A nanobody against a DUF6292 domain-containing protein from Pseudonocardiaceae

The target sequence, possibly one domain of the full protein: MIDDLRDYLAAVSAQVGVGLESCCWGSEAPAWAYVALDWRLSGRDVALLWDAGSGWSIATEPDMGRDLDVVARLDGEVSPPPAAVADFVAALRSDASPEATTAA

The starting binder, a 118-residue nanobody: QVQLVESGGGLVQPGGSLRLSCAASGFTISDYFMTWVRQAPGKGPEWIAVIENDRPENRTDSTKGRFTISRDNAKNTLYLQMTSLKPEDTALYYCAKFEAEDGPKIYRGPGTQVTVSS

Predicted complex (target, then binder):
């Protein structure tokens, strides 16, 4: 159980461009995880959140340790394949980057 | 109101030691998952060590055996004892509180700077 969550997080974190050192998790009920991403949205740090009841979410971190602002939730499985989590992150990252290219 | 305030950082020579402190208010640290995180310039955060139910655990291989998380419940204070410090340990160190009861929550302090240089 504990080793399974750690292995899953190692795979997810690698797929999203970071590593296990960017992850924190608790294996006791309810199980949960936090993955710090290496980019920002509107001047805030971005993180992946996971818990065994809700599955994955993307959040931005408010200043000084307040509740995270969840900006998107991954529908479906609570523990999807790591590639599905990476696709979820990539979709938000593309939408959140105001490039000079207009929507076509 | 949850607050975390780190202290004890500074400039230290390679091979040296420091003890970081994290004074907590607004909650009882023994009731929660507590952790130390570091972030070097241009890098993502790195989760160093955690303590839950009086069980400390290192989460980063490069600091394993050199850094020890602990707490003093009477002072409501979390500690990170660092030894054998290396230049790559240079970073902003902050403590954080995790909980997941009503969805994931993280609270962290402003951090204390540790600089390891000759």
């Amino acid at each position: 159980m504990i080793d399974d969550l750690r292995d899953y997080l190692a795979a997810v974190s690698a797929q999203v461009g970071v590593g296990l050192e960017s992850c924190c998790w608790g294996s006791e009920a309810p199980a949960w995880a936090y993955v710090a991403l290496d980019w920002r949205l509107s001047g805030r740090d971005v993180a992946l959140l996971w818990d065994a009841g809700s599955g994955w979410s993307i959040a931005t971190e408010p200043d000084m340790g307040r509740d995270l602002d969840v900006v998107a939730r991954l529908d479906g499985e609570v523990s999807p394949p790591p590639a599905a989590v990476a696709d979820f992150v990539a979709a938000l990252r593309s939408d959140a980057s105001p490039e000079a290219t207009t929507a076509a | 109101q949850v607050q975390l305030v780190e202290s004890g950082g500074g400039l230290v020579q390679p091979g040296g030691s420091l003890r970081l402190s994290c004074a907590a208010s607004g909650f009882t640290i023994s009731d929660y998952f507590m952790t130390w995180v570091r972030q070097a310039p241009g890098k993502g955060p790195e989760w160093i060590a955690v303590i839950e139910n009086d069980r400390p655990e290192n989460r980063t291989d490069s600091t394993k055996g050199r850094f020890t998380i602990s707490r003093d419940n009477a002072k409501n204070t979390l500690y990170l004892q660092m030894t054998s410090l290396k230049p790559e340990d240079t970073a902003l160190y902050y403590c954080a509180k995790f909980e997941a009861e009503d969805g994931p929550k993280i609270y962290r302090g402003p951090g204390t700077q540790v600089t390891v240089s000759s």

The site lay mostly on the target's strands, where Cys24, Trp25, Trp32, Tyr34 and Leu49 offered a hydrophobic surface, with Glu28, Glu61 and the loop from Asp63 to Leu68 nearby. The starting binder met this surface with its CDR loops and its framework, whose Trp47 made a backbone hydrogen bond with target Glu21. Numbering is sequential along each chain and follows no antibody scheme.

All structures and outcomes here were computed, not measured. Each mutant was made from and compared with the baseline, the best design up to that point.

R59L with F98W made the binder inferior to the baseline in predicted binding. Binder Arg59, in CDR2, had lain against target Trp25 and hydrogen bonded to its backbone, while Phe98, in CDR3, had touched target Cys24, Trp32 and Tyr34. The mutant could not be placed reliably, and neither mutation could be blamed alone. The pair was dropped.

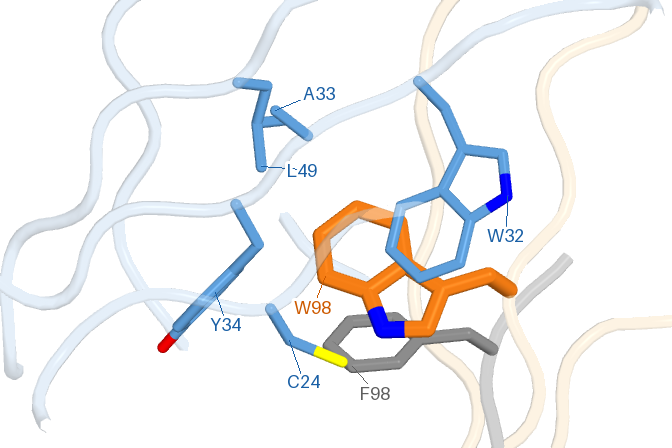
F98W near target Cys24, Trp32 and Tyr34, with the old side chain gray, the new one orange and target residues blue. Dashes in these pictures mark polar contacts in a single prediction; the text counts only contacts that most of the models share.

K105Y had essentially no effect on modelled binding. In CDR3, Lys105 had only grazed target Asp67, and the tyrosine only grazed Gly65, which suggested a peripheral position. The binder shifted and its Ile106 left target Leu68. The baseline stood.

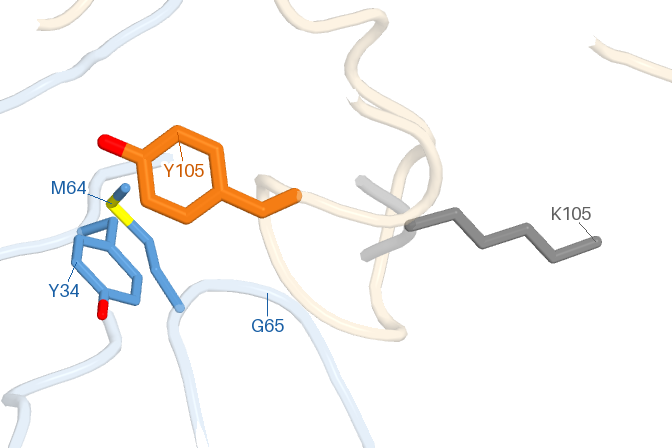
K105Y near target Tyr34, Met64 and Gly65, with the old binder laid onto the new pose.

Y107N pushed predicted binding basically nowhere and was not kept. It removed a CDR3 tyrosine that had hydrogen bonded to target Asp67. The asparagine's contacts were uncertain, but the original bond seemed dispensable.

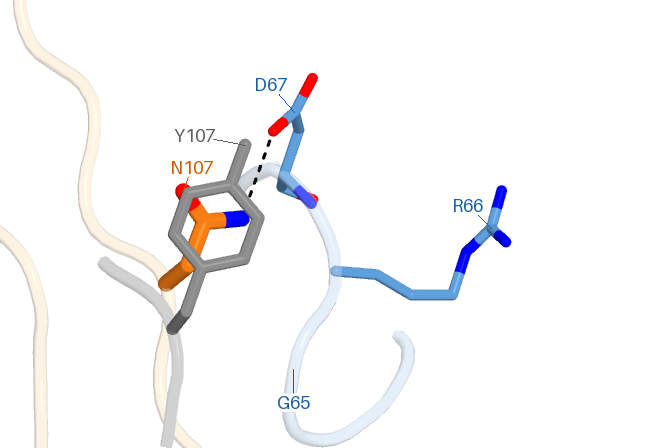
Y107N near target Gly65, Arg66 and Asp67.

Next to the baseline, the K105F mutant was expected to bind about equally well, so the lysine stayed. There was no trustworthy model of the complex, but a second aromatic ring had brought no gain over the lysine's glancing contact with target Asp67.

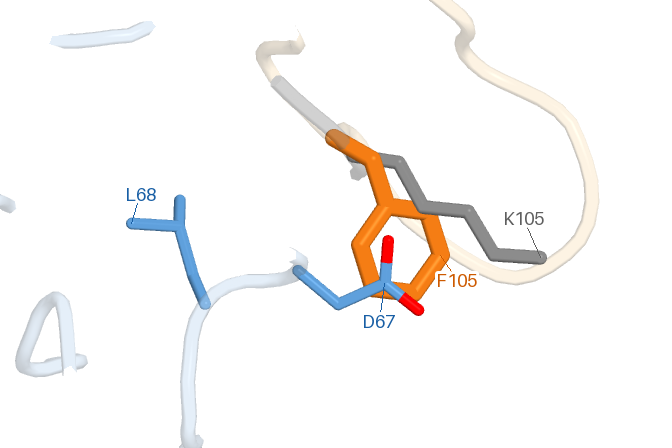
K105F near target Asp67 and Leu68.

With F33Y, computed affinity stayed about where it was, and the baseline was unchanged. Phe33, in CDR1, had rested on target Trp32. Tyrosine keeps the ring and adds a hydroxyl, so similar packing was plausible, although the model was too uncertain to show it.

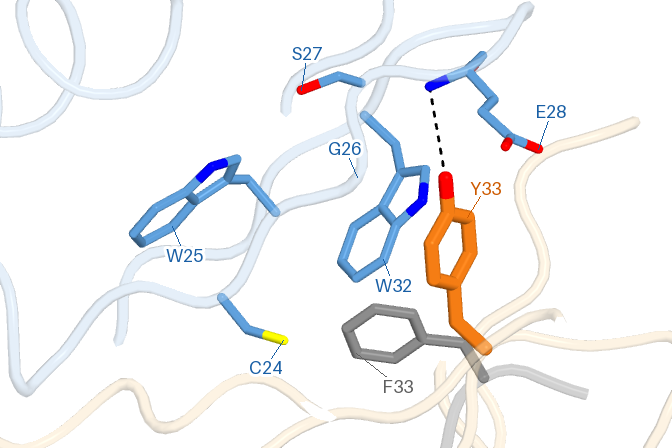
F33Y beside target Cys24 to Glu28 and Trp32.

The N53G mutant and the baseline were predicted to bind about the same. Glycine gave up the hydrogen bond from CDR2 Asn53 to target Glu28 and made no consistent contact, while binder Phe33 picked up target Gly26. Either these offset each other or the bond was worth little, as is common where water competes. The asparagine stayed.

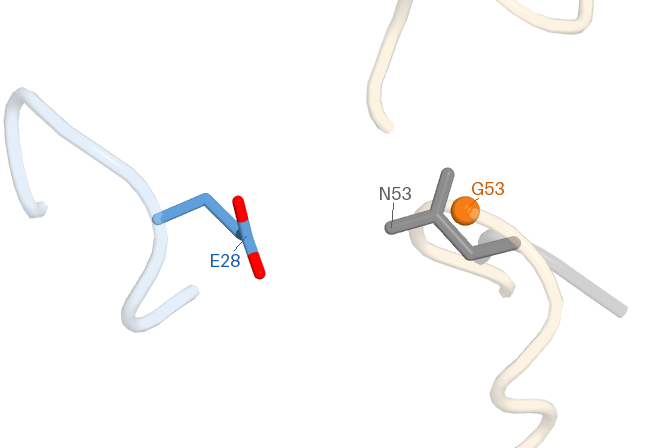
N53G near target Glu28.

N53G with R59F presumably left the binder inferior to the baseline in the predictions, and was discarded. Neither new side chain could make the old hydrogen bonds to target Glu28 and the Trp25 backbone, and no dependable structure emerged. Since N53G alone had been neutral, suspicion fell on R59F or on the combination.

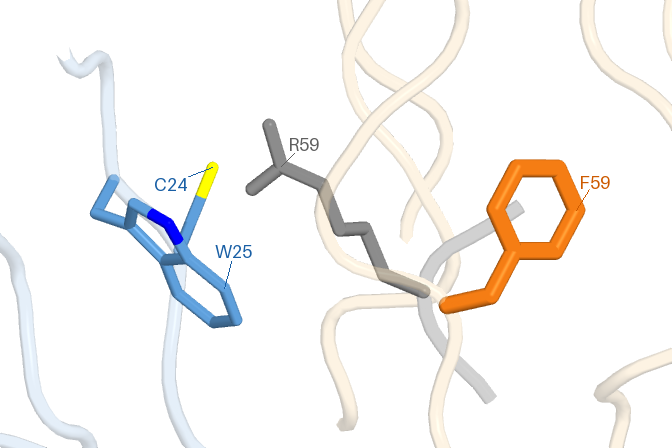
R59F near target Cys24 and Trp25.

R59Y with G103P had no clear effect on predicted binding and was not carried forward. It replaced the arginine on target Trp25 and a CDR3 glycine that had just brushed target Asp51. An aromatic residue at 59 was therefore not always costly, but with the new geometry unresolved, the contacts could not say why.

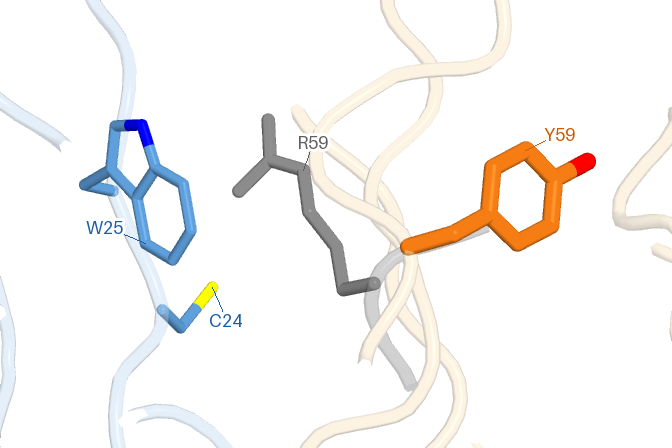
R59Y near target Cys24 and Trp25.

F33L moved computed binding neither up nor down, and the baseline held. Leucine leaned on target Trp32 as phenylalanine had, while binder Ile106 lost target Leu68. The Trp32 contact apparently did not require a ring.

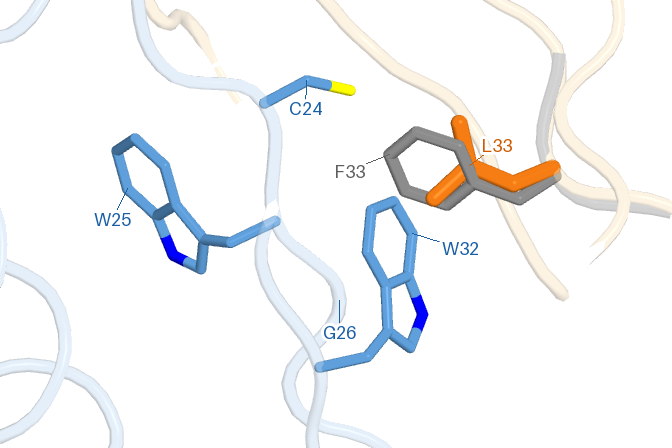
F33L among target Cys24, Trp25, Gly26 and Trp32.

Compared with the baseline, the F33V mutant was modelled to bind equally well, and it too was set aside. Even the smaller valine reached target Trp32, suggesting that hydrophobic side chains of several sizes would serve. Elsewhere, binder Val37 gained target Met64 and binder Ile106 again lost Leu68.

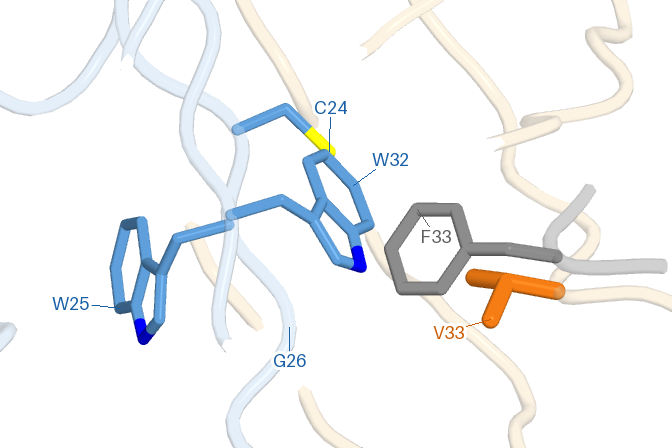
F33V among target Cys24, Trp25, Gly26 and Trp32.

With R59M and A100V together, predicted affinity remained level, so the pair was not adopted. Methionine could not donate the arginine's hydrogen bond to target Trp25, while valine added bulk where CDR3 Ala100 had touched target Trp32. A loss and a gain may have cancelled, but there was no reliable structure to support that.

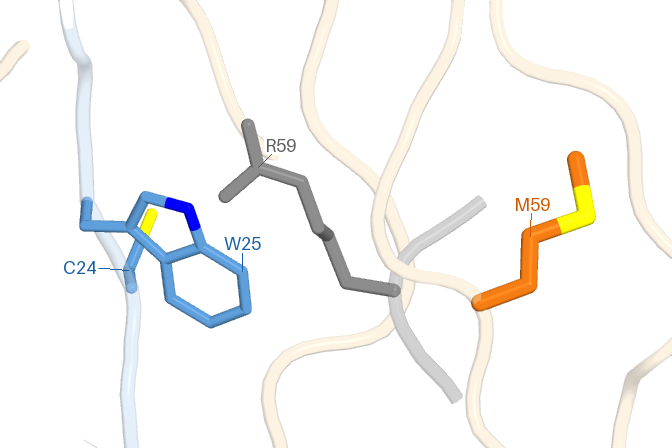
R59M near target Cys24 and Trp25.

The F98W single mutant was predicted to bind tighter than the baseline, and replaced it. Tryptophan met the same target residues as phenylalanine, Cys24, Trp32 and Tyr34, and its larger ring probably covered them more fully. Binder Phe33 gained target Gly26 and binder Val37 gained Met64, while binder Ile106 lost Leu68. In hindsight, the earlier loss with R59L and F98W likely came from R59L or from the pairing.

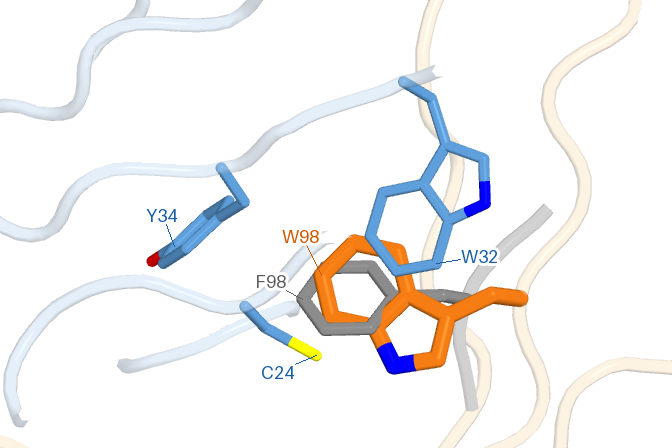
F98W against target Cys24, Trp32 and Tyr34.

Adding A100V and P104L made the binder superior to that baseline in modelled binding, and both were carried forward. Valine kept the alanine's contact with target Trp32. Also in CDR3, Pro104 had touched target Trp32 and Leu49, whereas leucine touched Trp32 and Tyr34. Binder Arg108 gained a salt bridge to target Glu61, and binder Val37, Pro45 and Tyr94 came away from target Met64. More hydrocarbon against the target's aromatic rings was a plausible cause, but neither mutation was tested alone.

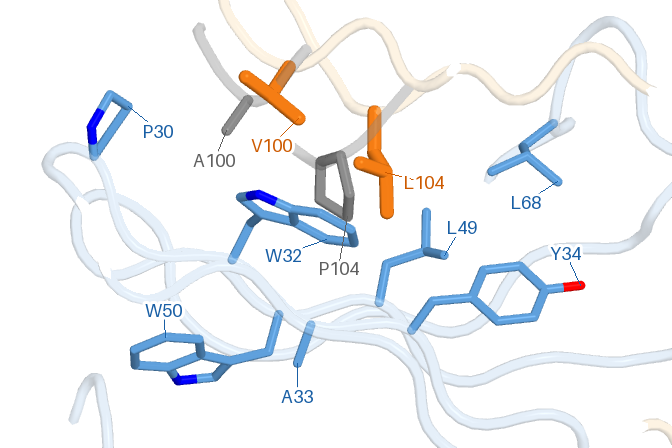
P104L and A100V near target Trp32, Tyr34 and Leu49.

L104Q weakened predicted binding, so the leucine stayed. Glutamine left target Trp32 and Tyr34, touched Leu49 and hydrogen bonded to the backbone of target Ala33 and Trp50. The binder shifted, gaining contacts with target Met64 and Glu28 but losing the salt bridge to Glu61 and the contact of its Phe33 with Gly26. The new hydrogen bonds apparently did not repay the lost packing and the rearrangement.

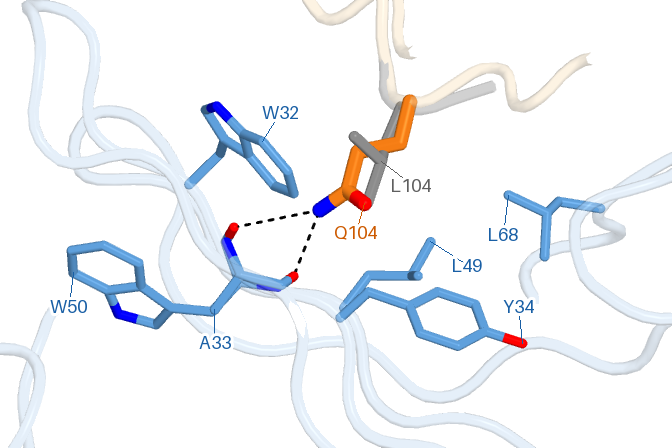
L104Q near target Trp32, Ala33, Tyr34, Leu49 and Trp50.

F33E pushed computed binding downward and was rejected. In this baseline, Phe33 lay across target Cys24, Trp25, Gly26 and Trp32. Glutamate kept the last two and hydrogen bonded to target Trp32 and the Ser27 backbone, while binder Val100 gained target Pro30 and Asp51. Since tyrosine, leucine and valine had been tolerated earlier, the likely cost was stripping water from a charge on a hydrophobic surface.

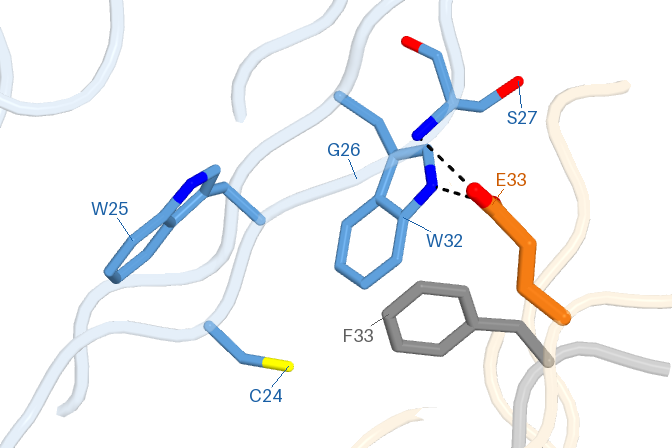
F33E beside target Cys24 to Ser27 and Trp32.

With I106Y, predicted affinity rose, and the mutant became the baseline. Ile106, in CDR3, had been held by a backbone-to-backbone hydrogen bond with target Arg66. Tyrosine instead settled against target Tyr34, Met64, Gly65 and Leu68, and hydrogen bonded to Glu61 and the Gly65 backbone. Binder Tyr94 regained target Met64, while binder Arg108 lost its salt bridge to Glu61. A ring with a polar tip seemed well suited to this junction of hydrophobic and polar groups.

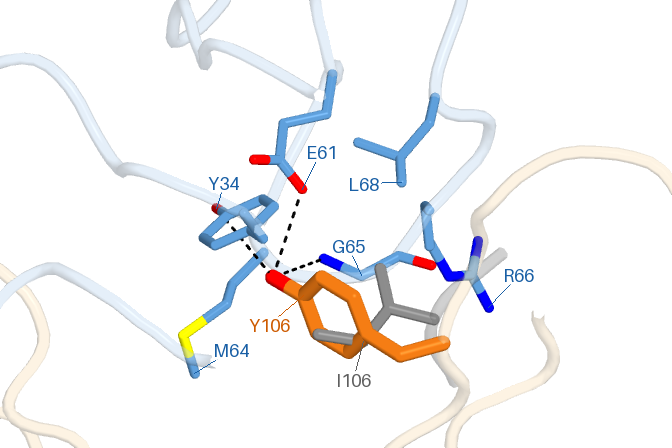
I106Y among target Tyr34, Glu61, Met64, Gly65, Arg66 and Leu68.

The best design overall carried F98W, A100V, P104L and I106Y. It was predicted to bind far better than the start, with a confidently modelled interface.

Its sequence: QVQLVESGGGLVQPGGSLRLSCAASGFTISDYFMTWVRQAPGKGPEWIAVIENDRPENRTDSTKGRFTISRDNAKNTLYLQMTSLKPEDTALYYCAKWEVEDGLKYYRGPGTQVTVSS

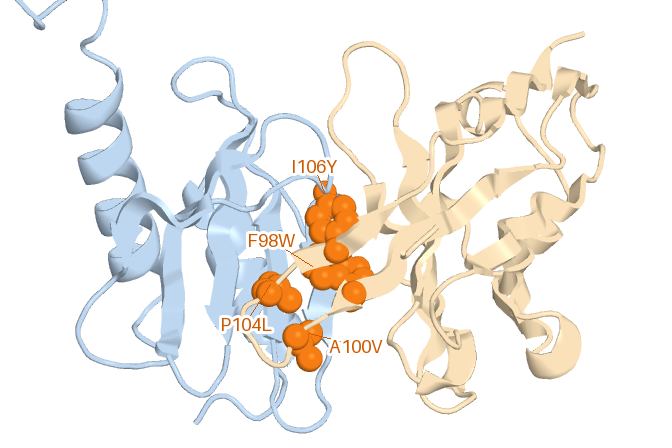
The whole final complex, with the target pale blue, the binder pale orange and the side chains that differ from the start as orange spheres.

What the predictions favored was fuller hydrophobic coverage of target Trp32 and Tyr34 by CDR3. That meant a large aromatic at binder position 98, the aliphatic pair Val100 and Leu104, which ended up on Trp32 with the leucine also on Leu49, and a tyrosine at 106 that could both pack and hydrogen bond. Around these, binder Trp47 held target Glu21 to Cys24, binder Pro45, Tyr94 and Arg108 met target Met64, and binder Arg55 formed a salt bridge with target Glu28, although none of those positions was varied.

Binder position 33 accepted several hydrophobic or aromatic side chains, and the single mutations at 53, 105 and 107 made little difference. Arg59 on target Trp25 looked safest left alone, since no mutant replacing it improved, though each carried a second mutation. The predictions argued against glutamate at 33 and glutamine at 104, where trading hydrophobic packing for polar contacts fared worse even though new hydrogen bonds formed.